# Mutational analysis of a minibinder against flagellar protein FliT

Target, FliT from the Terrabacteria group: MSSDLDNLKMTYNRIYEVSLQIGQLIDRKLYSELVTFMNKKDQLLNEAGVLIEKLREKNEDVQSLTEICTKIQQQEQANIIALTSIRDEIKKELTKASKNTKLISAYSNTELKQGNILDYRQ

Starting design, a 92-residue minibinder: MSIIIIIFLLFLREITLSKRFVILASEILELAMEKIEKNDDDDDDDDDDADDKKREIREQLRRVRRFRRMAEEAEEEVEEEEERRRRRRRRR

This is the structural model for those sequences.
């Protein structure tokens, strides 16, 4: 009976370890390697789901899981924030580059309009 | 089992779903490719590093996009199951 709770605690500890590894990969910008750890995390989350249902059917007390679940939540939120920050930074760099290209194109379009009139002699 | 703890455990599953991470990773890789292509057009005489970076990012994109499709398909199956449960609850 308490073995299901012990197994769930172990599964959540493994999820926490995977979450820490995900954070390290994000810091090193190794995004394709995330896939392997995401597969492992999904597998562990599915295992946790089965154990949660067993504990719910037995009406067992799971308050002892609060600490490890909070750790997972905090690490996963940090991982999402890190990815979002990286995405937003690149978006900012591209917006600045696109704005500069539009200014150059606008000036070139004015010159091309005059030249195109001369070239338009077919 | 307290309702608050059940909600917390279900929320943990939602926040840790790989779909969110893979969507962000694919967006990062797509934006990184766009950034390299803009620089490549401006000044690309002897930059073999840019070609290697494009190839690496393209490989990473392929892996992340494949995983994203699998995660989206799995999420759709869960939503269909939950919708069936909601229909049963309304009938009583």
């Amino acid at each position: 009976m308490s073995s299901d709770l012990d197994n769930l605690k172990m599964t959540y500890n493994r999820i926490y370890e995977v979450s820490l590894q995900i954070g390290q990969l994000i810091d090193r910008k190794l995004y394709s390697e995330l896939v392997t750890f995401m597969n492992k995390k999904d597998q562990l989350l599915n295992e946790a789901g089965v154990l949660i249902e067993k504990l719910r059917e037995k009406n067992e007390d799971v308050q002892s899981l609060t600490e490890i679940c909070t750790k997972i939540q905090q690490q996963e939120q940090a991982n999402i924030i890190a990815l979002t920050s990286i995405r937003d930074e690149i978006k900012k760099e591209l917006t600045k580059a696109s704005k500069n290209t539009k200014l150059i194109s606008a000036y070139s379009n004015t010159e091309l309009k005059q030249g195109n009139i001369l070239d338009y002699r077919q | 089992m307290s309702i608050i703890i059940i909600i917390f455990l279900l929320f943990l599953r939602e926040i840790t779903l790989s779909k969110r991470f893979v969507i962000l990773a694919s967006e990062i890789l797509e934006l990184a490719m766009e950034k390299i292509e803009k620089n490549d057009d401006d000044d690309d005489d002897d930059d073999d590093d840019a070609d290697d970076k494009k190839r690496e990012i393209r490989e990473q994109l392929r892996r992340v996009r494949r995983f994203r499709r699998m995660a989206e398909e799995a999420e759709e199956e869960v939503e269909e199951e939950e919708e069936r449960r909601r229909r049963r609850r309304r009938r009583r």

The site on FliT is largely helical. It combines hydrophobic residues, including Tyr12, Tyr31, Met38, Ile72, Ile80, Leu83 and Ile90, with charged ones such as Asp42, Arg87 and Glu93. The starting binder engages it mainly through helix 1, with a smaller contribution from helix 2.

All structures, and the effects of all sequence changes, are computed rather than measured. Each step mutates the template, the best binder so far, and is compared with it.

## Polar contacts and the start of helix 1

Step 1 combines K35I and Q60I and gives a predicted loss. In the template, binder Lys35 forms a salt bridge with target Glu93, and binder Gln60 hydrogen-bonds to the backbone of target Ser32. Isoleucine can do neither, which may explain the loss, but the mutant cannot be placed reliably on the target.

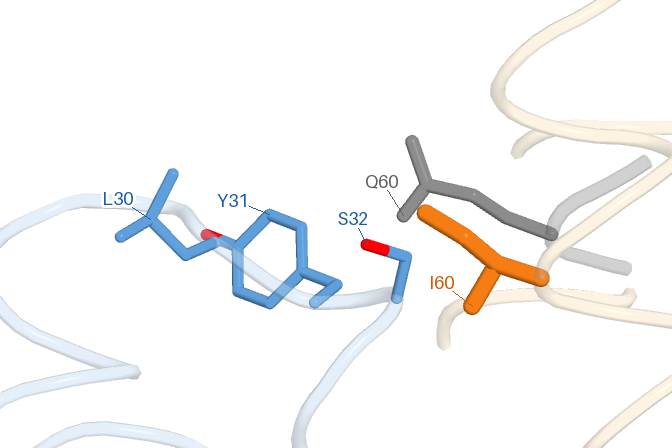
Q60I near target Leu30, Tyr31 and Ser32, with the old side chain in gray, the new one in orange and target residues in blue. Each close-up shows one of several predicted models, with close polar atoms joined by dashes; the description keeps to bonds found in a majority of the models.

In step 2, F11Y leaves computed binding essentially unchanged, and the template stays. The phenylalanine only grazes target Gln73, and the tyrosine only grazes target Leu45 and Asn46, so the added hydroxyl appears to find no useful partner.

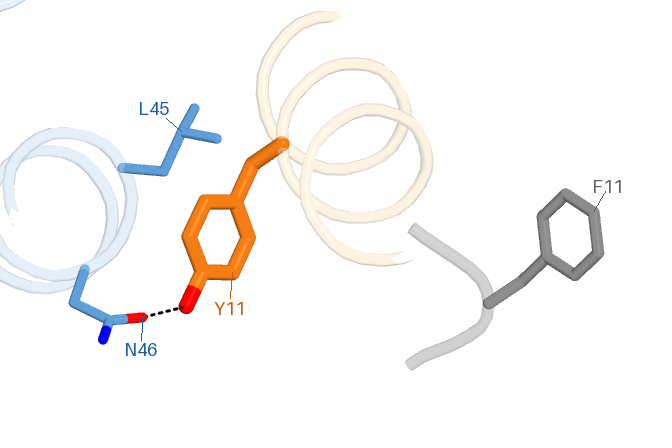
F11Y beside target Leu45 and Asn46, with the old binder overlaid on the new pose.

Step 3, L9I, is disfavored by the calculation. Binder Leu9 rests against target Tyr12 and Ile52, whereas the mutant has no dependable pose. Isoleucine branches closer to the backbone and may fit this arrangement poorly.

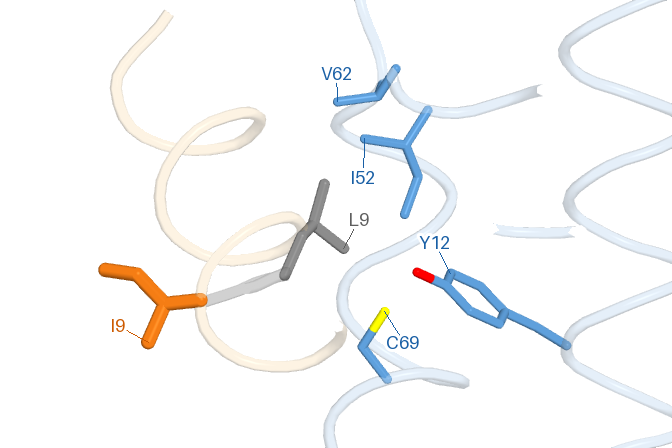
L9I with target Tyr12, Ile52, Val62 and Cys69.

## The Tyr31 face and the groove beside it

With I28V in step 4, computed binding goes up, and the mutant becomes the template. Valine keeps the contacts with target Tyr31, Leu83 and Arg87 but loses Ile86. The pose shifts: binder Ile4, Ile7 and Leu10 gain contacts with target Val62, Thr66 and Gln73, respectively, while a few others lapse. The smaller side chain may let the whole helix seat better.

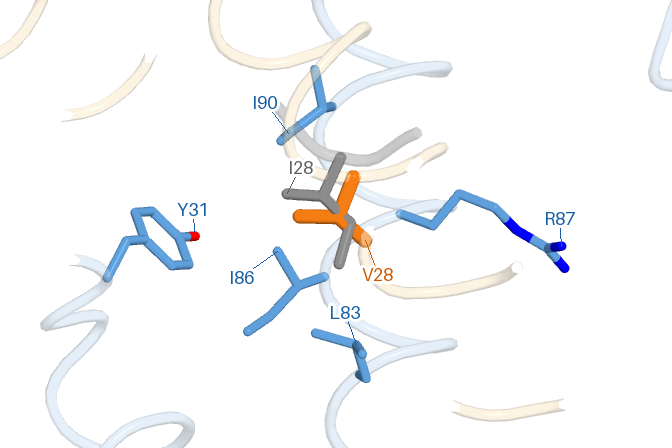
I28V among target Tyr31, Leu83, Ile86, Arg87 and Ile90.

Step 5 pairs K35R with Q60L, to no appreciable predicted effect, and neither is kept. Arginine preserves the salt bridge with target Glu93 and the contact with Ile90. Leucine lies against target Tyr31, Ser32 and Val35 as glutamine did, so the lost hydrogen bond to Ser32 seems dispensable here.

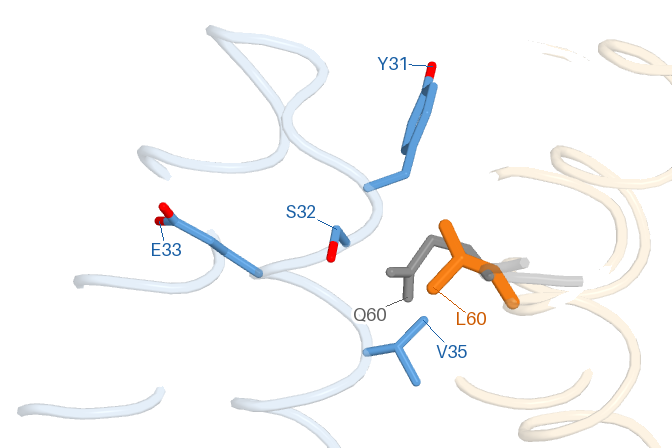
Q60L against target Tyr31, Ser32, Glu33 and Val35.

The step 6 variant, carrying E14W, K38N, Q60F and V64W, underperforms in silico. Binder Trp14 reaches target Tyr12, Ile15, Leu45 and Ile72 but gives up the glutamate's hydrogen bond to the Gln73 backbone. On helix 2, Phe60 leaves target Tyr31 and Ser32 for Val35 and Met38, and Trp64 loses the valine's contact with target Val35. Binder Asn38 remains peripheral. The bulky rings may disturb the fit, but no single mutation can be blamed.

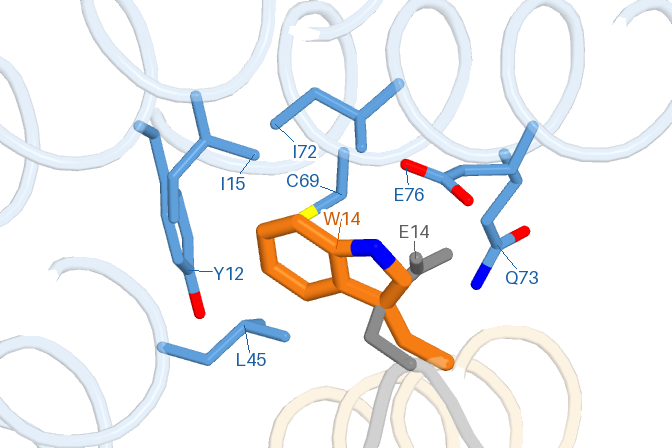
E14W with target Tyr12, Ile15, Leu45, Ile72, Gln73 and Glu76.

K38R and K54A, in step 7, are neutral in the calculation and are not retained. Binder Lys38 only brushes target Leu94 and Ser98, while arginine contacts Leu94 and hydrogen-bonds to its backbone, without evident benefit. Binder position 54 has no consistent target contact in either form.

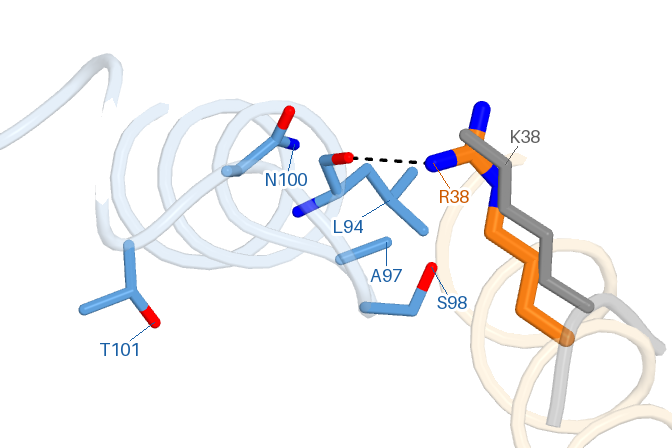
K38R near target Leu94, Ala97 and Ser98.

Step 8, L24I, also leaves computed binding level, so the template stands. Leucine touches target Ile80, Leu83, Thr84 and Arg87, and isoleucine only Leu83. A new contact between binder Leu17 and target Gln77 may compensate.

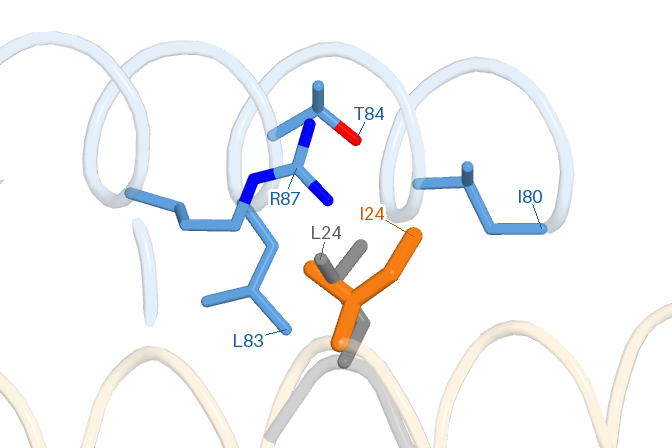
L24I with target Ile80, Leu83, Thr84 and Arg87.

## The Ile72 and Met38 patches

Computed binding goes down in step 9, which combines E14G and Q60I. Glycine removes the contacts of binder Glu14 with target Ile72 and Gln73, and it generally destabilizes helices. Binder Ile60 keeps target Tyr31 and Ser32 but loses Val35 and the hydrogen bond. Either mutation could be responsible.

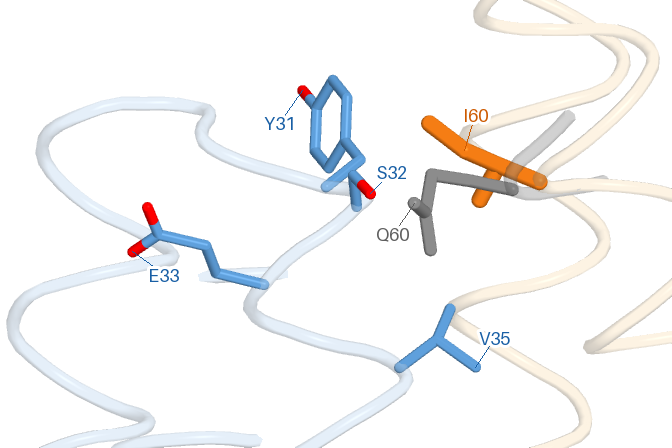
Q60I with target Tyr31, Ser32, Glu33 and Val35.

Step 10 introduces R13T, E14F, L24I and A25M, a predicted gain that supplies the new template. Binder Phe14 meets target Tyr12, Leu45, Cys69, Ile72 and Gln73, and it removes a negative charge that lay close to target Glu76. Binder Ala25 touched only target Met38, whereas methionine also reaches Tyr31, Leu34 and Leu83. Binder Thr13 remains marginal, and L24I was neutral alone. Better filling of two hydrophobic patches is a plausible explanation, although neither change is isolated.

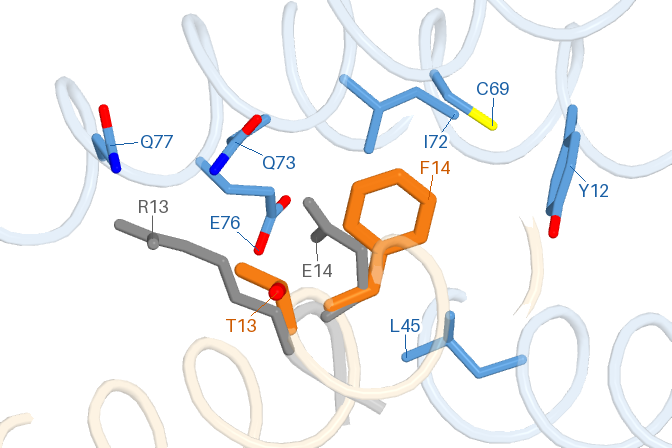
E14F and R13T near target Tyr12, Leu45, Cys69, Ile72, Gln73 and Glu76.

The L10T and F67L pair in step 11 is favored by the calculation and carried forward. Binder Thr10 settles against target Cys69, which leucine only skimmed. On helix 2, Leu67 keeps the phenylalanine's contacts with target Met38 and Asp42 and adds Asn39. Both smaller side chains may allow a closer approach, but their contributions cannot be separated.

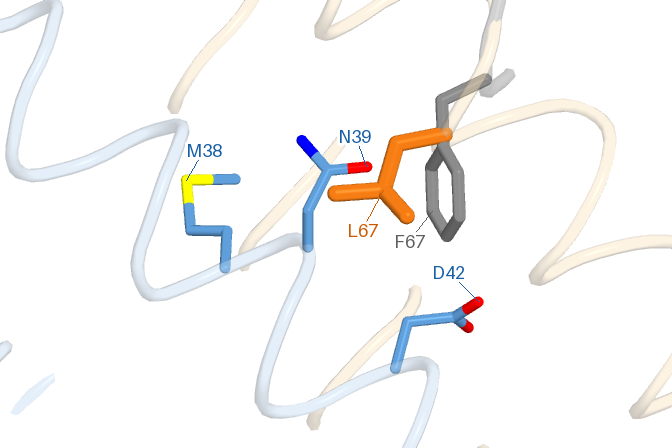
F67L against target Met38, Asn39 and Asp42.

## Both ends of helix 1 and the rim

Step 12, I7V with L31R, produces a large predicted loss. In the template, binder Ile7 contacts target Val62 and Leu65, and binder Leu31 lies among target Arg87, Ile90, Lys91 and Leu94. The mutant adopts a different pose, with Val7 at target Tyr31 and Ile90, and Arg31 at target Arg56 and Val62. A positive charge probably suits the original pocket poorly, since it is hydrophobic and bordered by basic residues, though I7V may contribute.

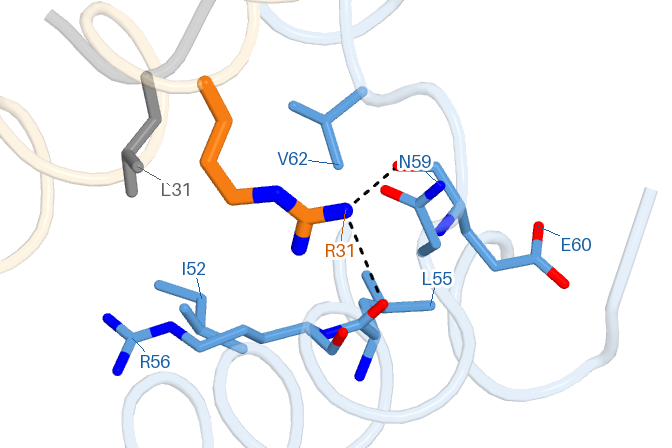
L31R with target Leu55, Arg56, Glu60 and Val62, the old binder overlaid on the new pose.

L9S makes little predicted difference in step 13 and is not adopted. Neither residue makes a lasting contact with the target. Binder position 9 has left the interface since step 3, which probably explains why it now tolerates substitution.

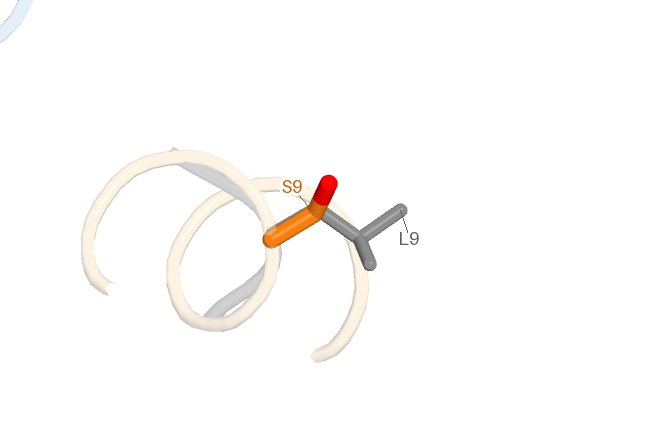
L9S, with no target residue close enough to be drawn.

Step 14 tests K38R alone, and computed binding holds steady. Lysine rests on target Leu94, while arginine hydrogen-bonds to that residue's backbone and reaches Ala97 and Ser98. These edge contacts apparently add little, and lysine stays.

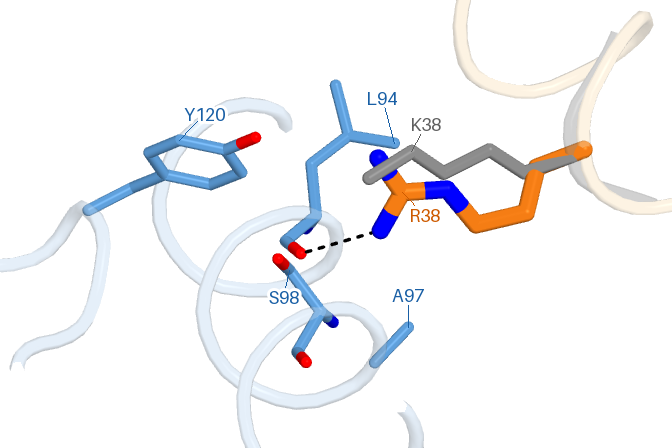
K38R with target Leu94, Ala97, Ser98 and Tyr120.

In step 15, K38R together with M70R performs on a par with the template in silico and is set aside. Binder Arg38 again bonds to the backbone of target Leu94. Binder Arg70 forms a salt bridge with target Asp42, which methionine scarcely reached. Competition from water often limits the value of such pairs at a rim.

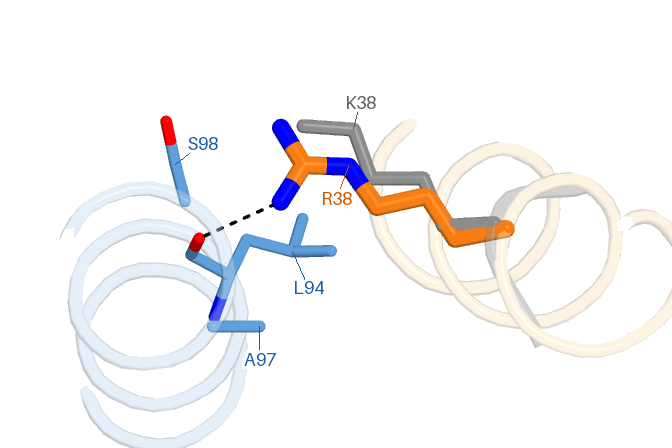
K38R beside target Leu94, Ala97 and Ser98.

Step 16 combines M25Q, L29V, L31H and K35Q, and computed binding goes down sharply. The pose changes. Binder position 25 leaves the patch around target Tyr31 and Met38 for Tyr12 and Cys69, and position 29 loses its contact with target Tyr31. Binder His31 and Gln35 move toward target Asn59, abandoning the Ile90 pocket and the Glu93 salt bridge. Making hydrophobic anchors polar probably undermines the original pose, but the four effects are confounded.

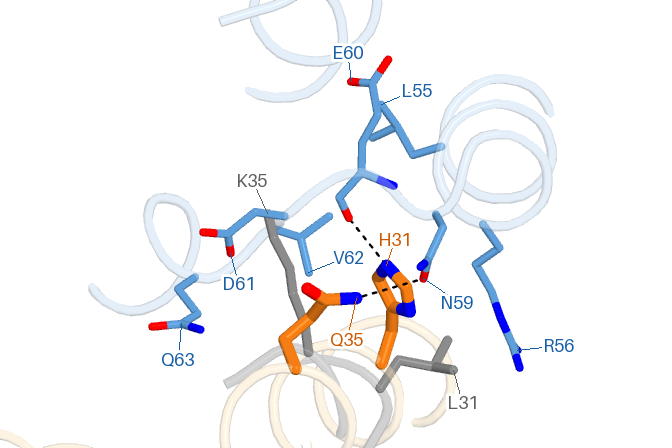
L31H and K35Q near target Arg56, Asn59, Glu60, Asp61 and Val62, with the old binder overlaid on the new pose.

## Helix 2 and the flanks of the groove

R85F, in step 17, brings neither a predicted gain nor a loss, and the template is unchanged. Binder Arg85 forms a salt bridge with target Glu53 but also lies close to the like charge of target Arg56. Phenylalanine keeps only the packing against Arg56, so the lost attraction and the relieved repulsion may cancel.

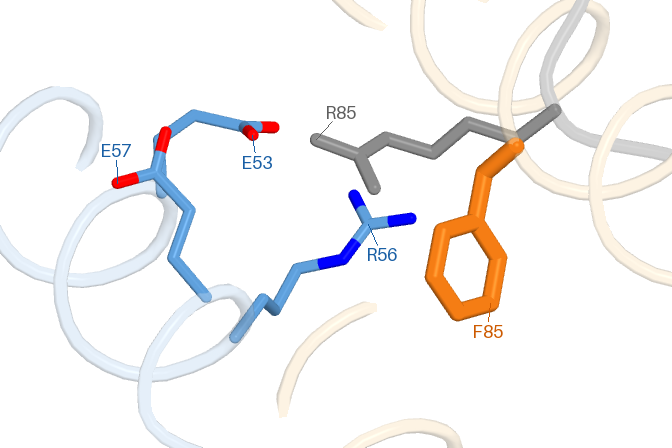
R85F near target Glu53, Arg56 and Glu57.

Step 18, F14L with A32R, registers no clear change in the calculation and is not kept. Binder Leu14 retains target Ile72 and Gln73 but loses Tyr12 and Cys69, and binder Arg32 contacts target Tyr31 as alanine did. An aromatic ring therefore seems unnecessary at position 14, at least in this combination.

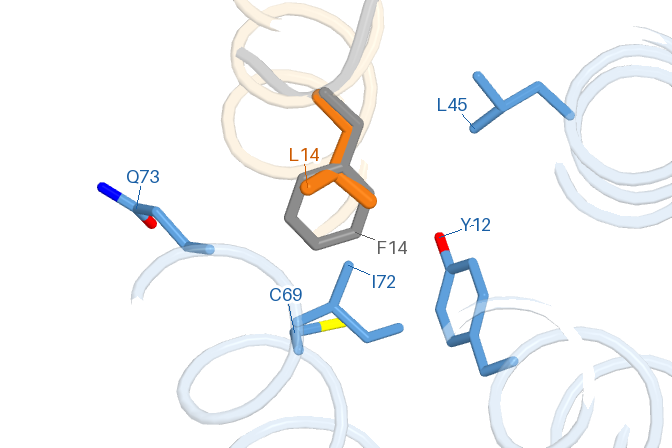
F14L with target Tyr12, Leu45, Cys69, Ile72 and Gln73.

Computed binding is likewise indifferent to M70S in step 19, and methionine stays. Its contact with target Asp42 is faint, and serine makes no persistent contact, consistent with a peripheral position.

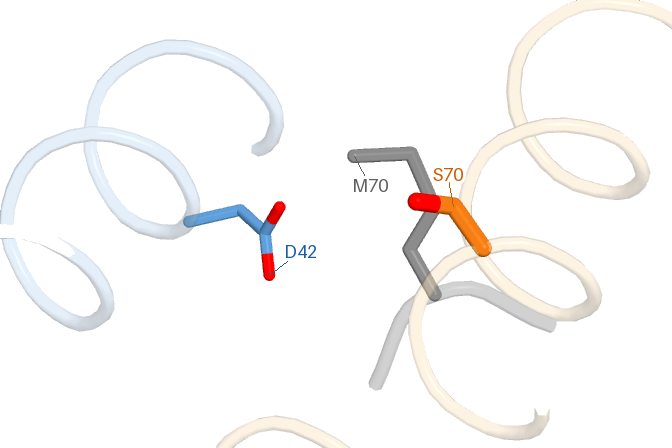
M70S near target Asp42.

## The resulting interface

The best design is the template from step 11, carrying L10T, R13T, E14F, L24I, A25M, I28V and F67L. It far outperforms the starting design in silico, and its interface is predicted with confidence.

Final design: MSIIIIIFLTFLTFITLSKRFVIIMSEVLELAMEKIEKNDDDDDDDDDDADDKKREIREQLRRVRRLRRMAEEAEEEVEEEEERRRRRRRRR

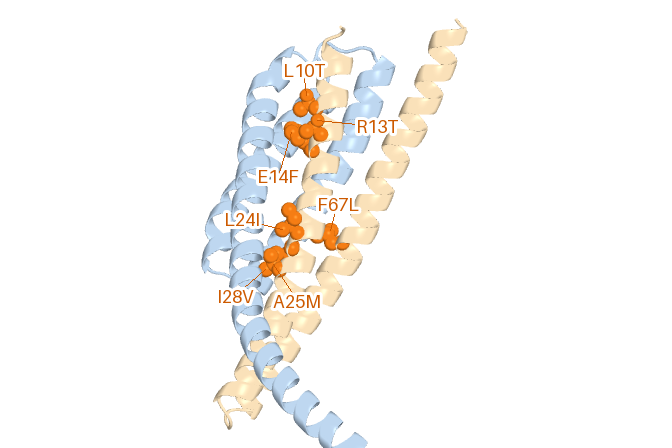
The final complex, with the target in pale blue, the binder in pale orange and side chains that differ from the start as orange spheres.

The predictions favor a long hydrophobic stripe on binder helix 1. At one end, Ile4 and Ile7 cover target Val62, Phe11 lies against target Leu45 and Ile52, and a phenylalanine or leucine at position 14 covers target Ile72. In the middle, binder Phe21 and Met25 share target Met38 and Leu83, and valine is favored over isoleucine at position 28, between target Tyr31 and Arg87. At the other end, binder Leu31 occupies the pocket at target Ile90 and Leu94. The favored design also has modest side chains at Thr10 and Leu67, facing target Cys69 and Met38, respectively.

Charges sit along the edges, where binder Glu27 pairs with target Arg87, and lysine or arginine at position 35 with target Glu93. Additional polar contacts from binder positions 38 and 70 bring no predicted benefit. Although the evidence comes from combined mutations, the predictions argue against polar or charged residues at binder positions 25 and 31, glycine at 14, isoleucine at 60, and bulky aromatics at 60 and 64.